# Reading substitutions in a minibinder against a GNAT acetyltransferase

The target is a GNAT family N-acetyltransferase from Gammaproteobacteria, possibly a single domain of it. The site spans helices, strands and loops, mixing aromatic side chains with charged ones.

Target sequence: MELILPANQYRDSYIDYIDELGREERYPFPMDFDYSDFEKMLAKINDFSKGVNLPSGFVQSSTFWLVDSGALVGVTNIRHRLNKEIEHCGGHIGLSIRPSYRGKGLGNKLMHLSIEKLWQLGVDTIHIHCYKDNMSSARAIISNGGQLISELPLEYKVVQRYLVTRT

Starting 79-residue minibinder: MSERQRELVRLFEDRYGFRPAVSVRAFRRLLEEVLSEEDVEELRRRAFRPKDEDDGDVALNIEEQREYLRAALEFLRER

In silico complex, binder last:
């Protein structure tokens, strides 16, 4: 099981992952992209990783695919830096686990690998946010050394803001 | 707020309330859970969002998402 850069080799597995999501949010963000032209999708993802052609209000971010035994089982997007808006709400890491692979501890593993990638980029203080009622995400963050620093009440939900500090 | 406006806010928070990036396609899909496809298209024309006209992959930042949501809530108020 390893992180890879998005690659055409896993096109069919990616399409199956999207089909499994159905009406669920296609998260993290680059999963929203049209994949009918797969090479164009990969090029867009690569542009975000290189920090080129970024839309207003966006920061450089890298996407990695978690693969196991030839299957794409998870996706993570890590931001190389934050702006004020993203630091307040959003954070450095967005990830998802393929629906058929949930409930097997992969979220915790993907969180760990995402944190390691950020440390390798020189990000020593990592911001990670989740909804308070998403106990699975909160457990993954805490088990990876996340410390709760604040909560942001929305109209119907509460967002928890965590820090993971390298040392 | 009306029942439809409240439902839209709940859906937005449940799905995108703290996402720093959402595609135009994803945001339109959210709106279509409360509005008809015709109404979503009319809202697009009123909001004057040229960057989302023909490219569903165009990204909306936090501010743009909130502006679009606000326009949708006002649209629902007009009926």
């Amino acid at each position: 099981m390893e992180l890879i850069l998005p690659a055409n080799q896993y096109r069919d597995s990616y399409i199956d992952y999207i089909d499994e999501l159905g009406r669920e949010e296609r998260y993290p963000f680059p999963m929203d992209f049209d994949y009918s032209d797969f090479e164009k999708m990969l090029a867009k993802i690569n542009d975000f990783s290189k920090g080129v052609n970024l839309p207003s209000g966006f920061v450089q971010s890298s996407t990695f695919w978690l693969v196991d035994s030839g299957a794409l089982v998870g996706v993570t997007n890590i931001r190389h830096r934050l702006n004020k808006e993203i630091e307040h709400c959003g954070g450095h890491i967005g990830l998802s686990i393929r629906p058929s692979y949930r409930g097997k501890g992969l979220g915790n593993k993907l969180m760990h690998l995402s944190i390691e990638k950020l440390w390798q980029l020189g990000v020593d203080t990592i911001h990670i946010h989740c909804y308070k009622d998403n106990m699975s995400s909160a457990r993954a963050i805490i088990s990876n050394g996340g410390q709760l620093i604040s909560e942001l009440p929305l109209e119907y939900k509460v967002v928890q803001r965590y820090l993971v500090t390298r040392t | 707020m009306s029942e439809r406006q409240r439902e839209l806010v709940r859906l937005f928070e449940d799905r995108y309330g703290f996402r720093p990036a959402v595609s135009v396609r994803a945001f339109r899909r959210l709106l279509e859970e409360v509005l008809s496809e015709e109404d979503v298209e009319e809202l697009r024309r009123r909001a004057f969002r040229p960057k989302d006209e023909d490219d569903g992959d165009v990204a909306l930042n936090i501010e743009e998402q909130r502006e679009y949501l606000r326009a949708a809530l006002e649209f629902l108020r007009e009926r």

Every structure and binding verdict here comes from computation rather than experiment. Substitutions are always in the binder, and each mutant is compared with the template, the best design so far.

## 1. Arg10Ser, Asp14Glu, Arg19Tyr and Ala21Phe

In helix 1, Arg10 touches target Tyr156 and Asp14 pairs with target Lys157. In the following loop, Arg19 meets target Glu25 and Tyr27, and Ala21 meets target Phe29 and Phe58. Should this mutant be expected to gain binding?

No, it is predicted to lose heavily. No reliable bound arrangement emerges, and no single substitution can be blamed.

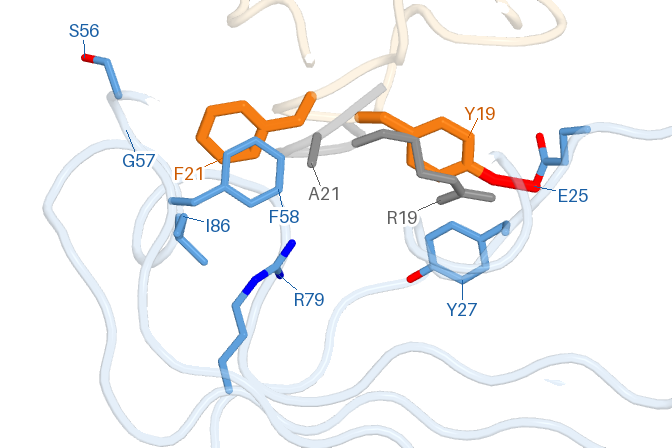
Ala21Phe and Arg19Tyr near target Glu25, Tyr27 and Phe58, with old side chains gray, new ones orange and target residues blue. These views use one predicted model apiece and draw its polar contacts as dashes; the description keeps to bonds found in a majority of the models.

## 2. Arg19Met

Loop residue Arg19 forms a salt bridge with target Glu25 and rests against target Tyr27. Is methionine a help, a hindrance or neither?

A major hindrance to predicted binding, leaving the binder's placement uncertain. Arginine's charge pairing may matter in this version of the loop.

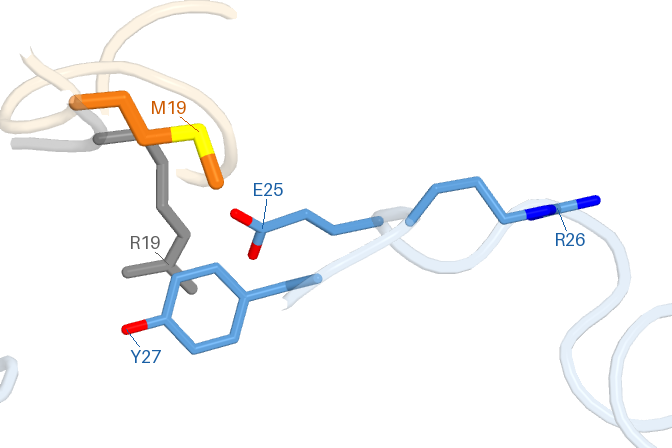
Arg19Met beside target Glu25, Arg26 and Tyr27.

## 3. Val9Tyr

Val9, in helix 1, lies against target Glu155 and Tyr156. Does tyrosine impair predicted binding?

Yes, modelled binding is impaired. Tyr9 keeps the same partners while contacts shift elsewhere, with binder Pro20 losing target Arg79. The larger ring may nudge the binder out of position.

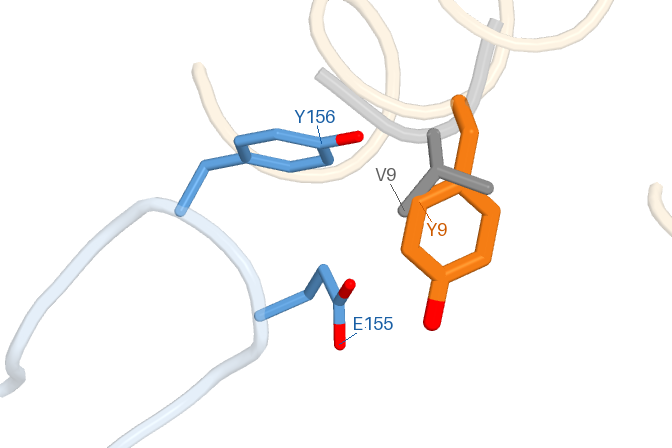
Val9Tyr beside target Glu155 and Tyr156.

## 4. Arg19Glu, Ala21Ile, Glu33Phe and Leu60Lys

Arg19 pairs with target Glu25, and Ala21 touches target Phe29 and Phe58. Glu33 in helix 2 and Leu60 in a loop only graze target Arg23 and Phe58, respectively. What's the verdict?

Unfavourable, with far weaker predicted binding and no dependable pose. Repulsion between binder Glu19 and target Glu25 is plausible, but is not tested alone.

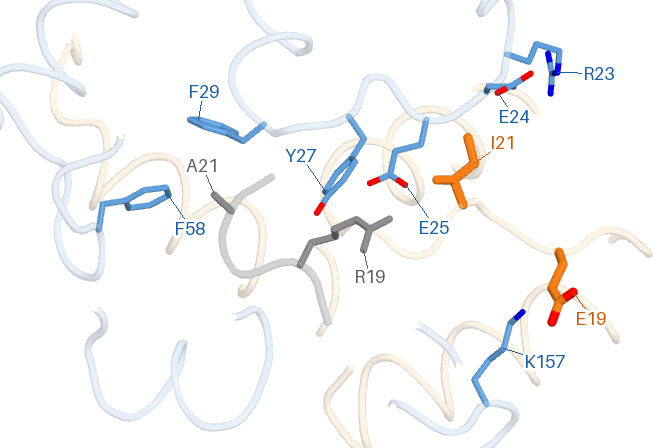
Arg19Glu and Ala21Ile overlaid on the template's pose, near target Glu25, Tyr27, Phe29 and Phe58.

## 5. Val22Tyr

Loop residue Val22 just brushes target Phe29. Should Val22Tyr be considered a gain-of-binding mutant?

No, predicted binding falls sharply, and the binder cannot be placed reliably. So faint a contact does not explain this; perhaps the loop cannot accommodate the ring.

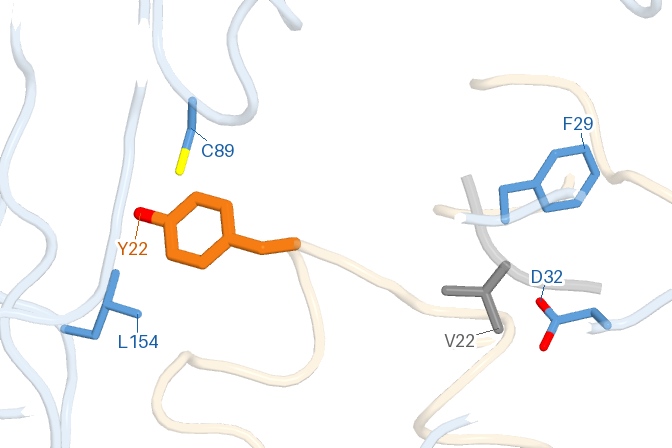
Val22Tyr overlaid on the template's pose, with target Phe29, Asp32, Cys89 and Leu154.

## 6. Glu13Asn

Glu13, in helix 1, nestles against target Leu154 to Tyr156 and hydrogen-bonds to the backbone of target Glu155, Tyr156 and Lys157. Its own backbone bonds to target Tyr131. Does asparagine help, hinder or do neither?

It greatly hinders predicted binding, and no convincing complex results. The shorter, neutral side chain probably cannot reproduce glutamate's hold on the target backbone.

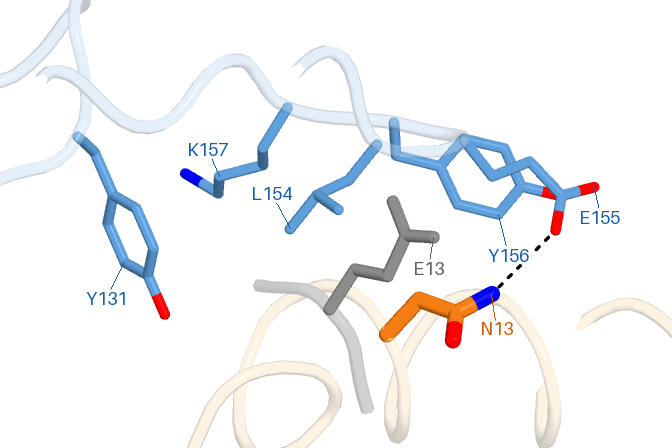
Glu13Asn among target Tyr131 and Leu154 to Lys157.

## 7. Ala21Phe, Ser23His, Asp57Arg and Ala59Gln

Among these loop residues, Ala21 and Ala59 touch target Phe29 and Phe58, and Ser23 touches target Asp32. Asp57 contacts target Phe33 and Asp34 and pairs with target Lys44. Does the combination impair predicted binding?

Yes, severely, and the model settles on no trustworthy pose. Placing arginine near target Lys44 may contribute, though the effects cannot be separated.

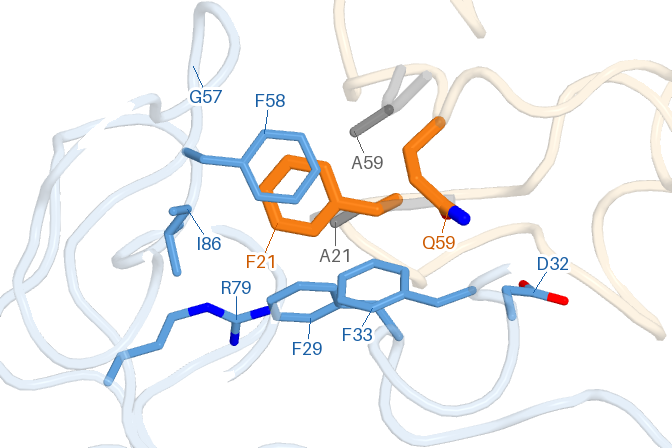
Ala21Phe and Ala59Gln near target Phe29, Phe33 and Phe58.

## 8. Leu60Val

Loop residue Leu60 scarcely reaches target Phe58. What's the verdict on valine?

Unfavourable, with weaker computed binding. Val60 makes no lasting target contact, and binder Ala59 loses target Phe29, although binder Arg29 gains a salt bridge to target Asp32. Leucine may help position its neighbour.

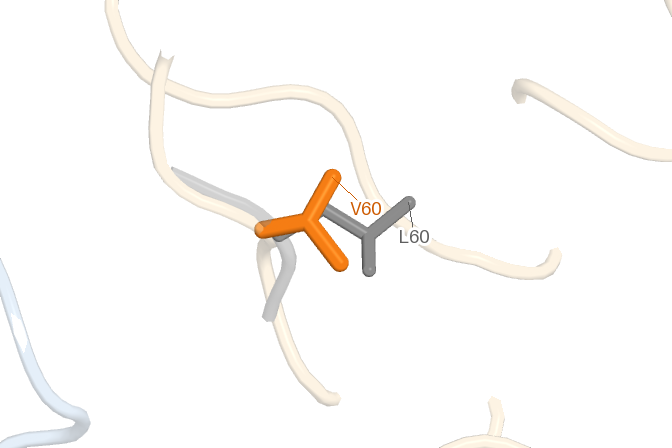
Leu60Val, with no target residue near enough to draw.

## 9. Ala59Leu

Loop residue Ala59 sits against target Phe29 and Phe58. Should leucine be expected to bring a gain in binding?

Yes, the mutant gains predicted binding and becomes the template. Leu59 keeps those partners and also reaches target Phe33 and Phe48, probably filling an aromatic hollow better than alanine's methyl group does.

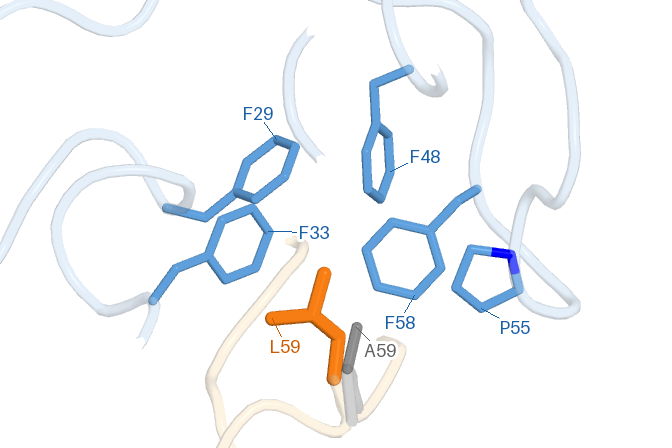
Ala59Leu among target Phe29, Phe33, Phe48 and Phe58.

## 10. Ala21Ile

From its own loop, Ala21 also touches target Phe29 and Phe58. Is isoleucine a help, a hindrance or neither?

A hindrance, by prediction. Ile21 holds no stable target contact, and the salt bridges from binder Asp57 to target Lys44 and binder Arg66 to target Glu85 disappear. The space seems too tight for a bulky side chain.

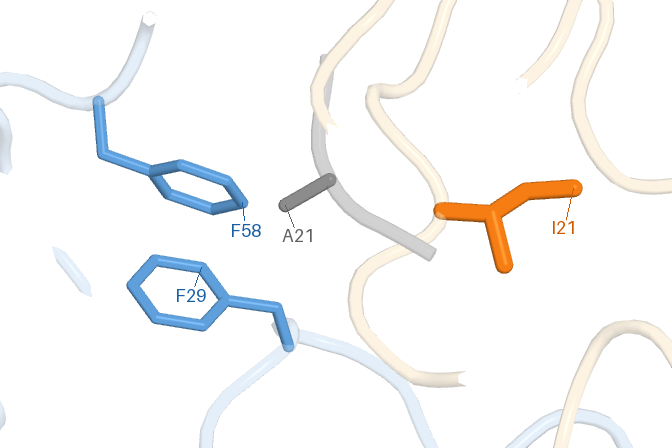
Ala21Ile beside target Phe29 and Phe58.

## 11. Phe18Leu

Loop residue Phe18 lies against target Cys89, His129, Cys130, Tyr131 and Val159. Does leucine impair predicted binding?

Yes, computed binding is impaired. Leu18 gains a backbone hydrogen bond to target Tyr131 but loses target Cys89 and His129. With the surrounding loop sequence unchanged, the lost packing apparently goes uncompensated.

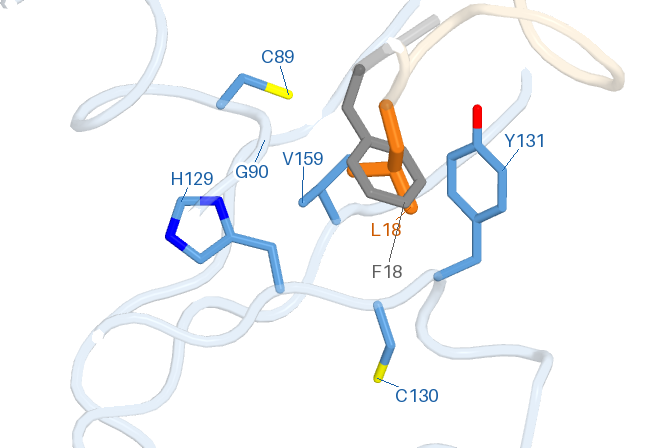
Phe18Leu among target Cys89, His129, Cys130, Tyr131 and Val159.

## 12. Ser23Thr

In the current template, loop residue Ser23 hydrogen-bonds to target Asp32. What's the verdict on threonine?

Favourable: predicted binding improves, and Thr23 joins Leu59 in the template. It keeps the hydrogen bond and adds packing against target Asp32 and Phe33. The extra methyl group probably improves the fit while the hydroxyl keeps its role.

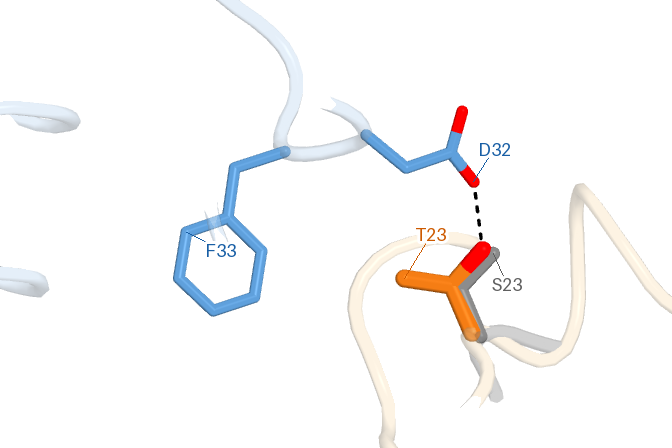
Ser23Thr beside target Asp32 and Phe33.

## 13. Arg15Phe, Pro20Ser, Arg25Glu and Leu60Lys

Arg15 in helix 1 and loop residue Leu60 skim target Glu25 and Phe58, respectively. Loop residue Pro20 touches target Arg79, Ile86 and Gly90, while Arg25 in helix 2 bonds to target Asp32's backbone. Should this count as a gain-of-binding mutant?

No, the predicted loss is large. The binder docks differently, with Phe15 on target Asp32 and Phe33, Ser20 on target Asp32, and binder Glu25 and Lys60 disengaged. Which substitution drives the move is unclear.

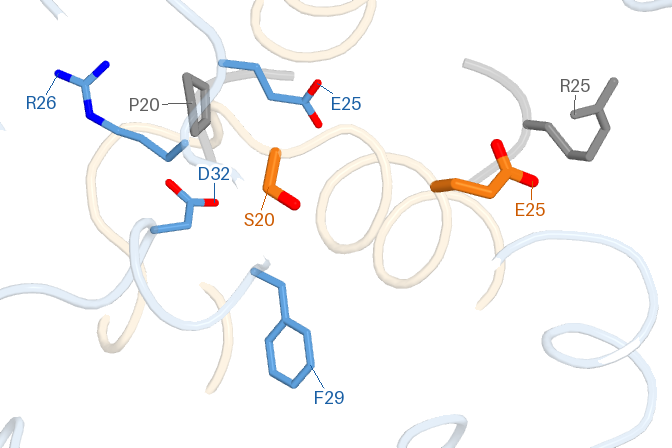
Pro20Ser and Arg25Glu, with the template overlaid on the mutant's pose, near target Glu25, Arg26, Phe29 and Asp32.

## 14. Glu13Tyr, Pro20Leu, Thr23Lys and Arg25Val

Glu13 grips the target backbone from Glu155 to Lys157, and Pro20 meets target Arg79, Ile86 and Gly90. Thr23 and Arg25 hydrogen-bond to target Asp32. Is this set a help, a hindrance or neither?

A serious hindrance to modelled binding, with no credible placement. Losing Glu13 is a likely contributor, given the result for Glu13Asn, but the other substitutions may also matter.

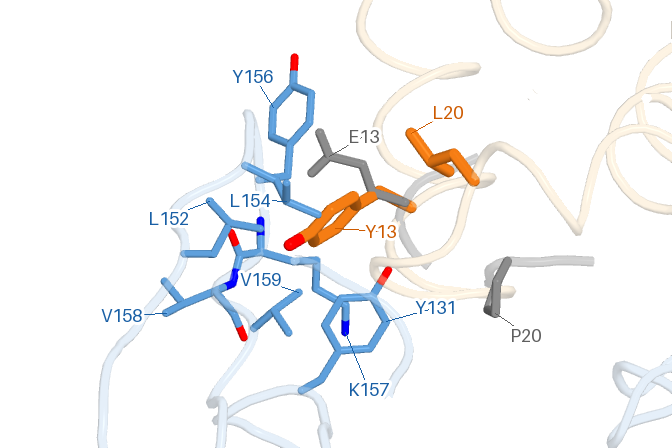
Glu13Tyr and Pro20Leu overlaid on the template's pose, near target Tyr131, Leu154, Tyr156 and Lys157.

## 15. Tyr16Phe, Phe18Pro, Arg19Met and Pro20Gly

Within one loop, Tyr16 touches target Glu25 and Arg19 pairs with it. Phe18 lies against the target strand around Cys130, and Pro20 meets target Arg79, Ile86 and Gly90. Does the combination impair predicted binding?

No, predicted binding improves, and all four substitutions enter the template. Phe16 keeps target Glu25 and adds a backbone hydrogen bond to target Tyr131. Pro18 touches target Cys130, Tyr131 and Val159 and bonds backbone to backbone with target Gly90. Met19 lies against target Tyr27, Arg79, Ile93 and Gly94, its backbone bonding to that arginine, which Gly20 hardly reaches.

Since Arg19Met alone is predicted to be very harmful, context matters. Rigid proline and flexible glycine may reshape the loop so that methionine finds a new seat, though no substitution can take sole credit.

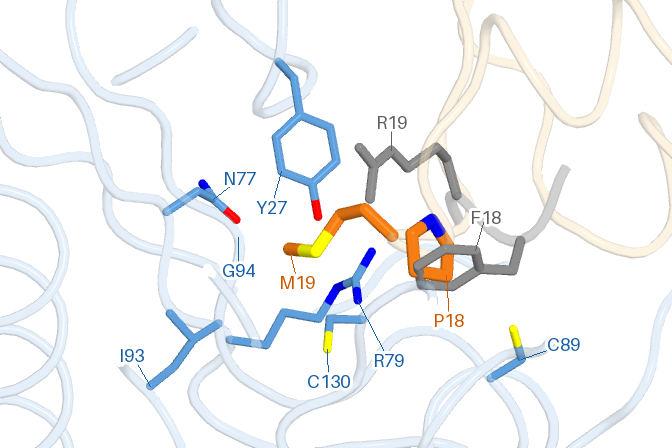
Phe18Pro and Arg19Met among target Tyr27, Arg79, Ile93, Gly94 and Cys130.

## What this target wants from a binder

The best design carries Tyr16Phe, Phe18Pro, Arg19Met, Pro20Gly, Ser23Thr and Ala59Leu. It has a confidently modelled interface and is predicted to bind far better than the starting design.

Final sequence: MSERQRELVRLFEDRFGPMGAVTVRAFRRLLEEVLSEEDVEELRRRAFRPKDEDDGDVLLNIEEQREYLRAALEFLRER

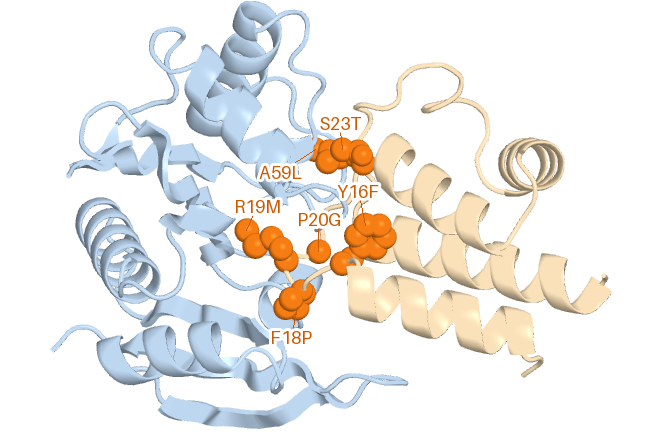
The whole final complex, with the target pale blue, the binder pale orange and side chains that differ from the start as orange spheres.

The predictions favour glutamate at binder position 13 to hold the target backbone around Tyr156, leucine at 59 to fill the target's phenylalanine cluster, and threonine at 23 to bond with target Asp32. They also favour binder Phe16, Pro18, Met19 and Gly20 as a set, combining nonpolar packing with backbone hydrogen bonds. Binder Asp14, Asp57 and Arg66 supply salt bridges to target Lys157, Lys44 and Glu85, respectively, although none is tested alone.

The predictions argue against added bulk at binder positions 9, 21 and 22, shortening Glu13 or Leu60, and making Phe18Leu or Arg19Met in isolation. Facing an aromatic patch does not by itself call for a larger side chain: position 59 benefits from one, while position 21 does best as alanine.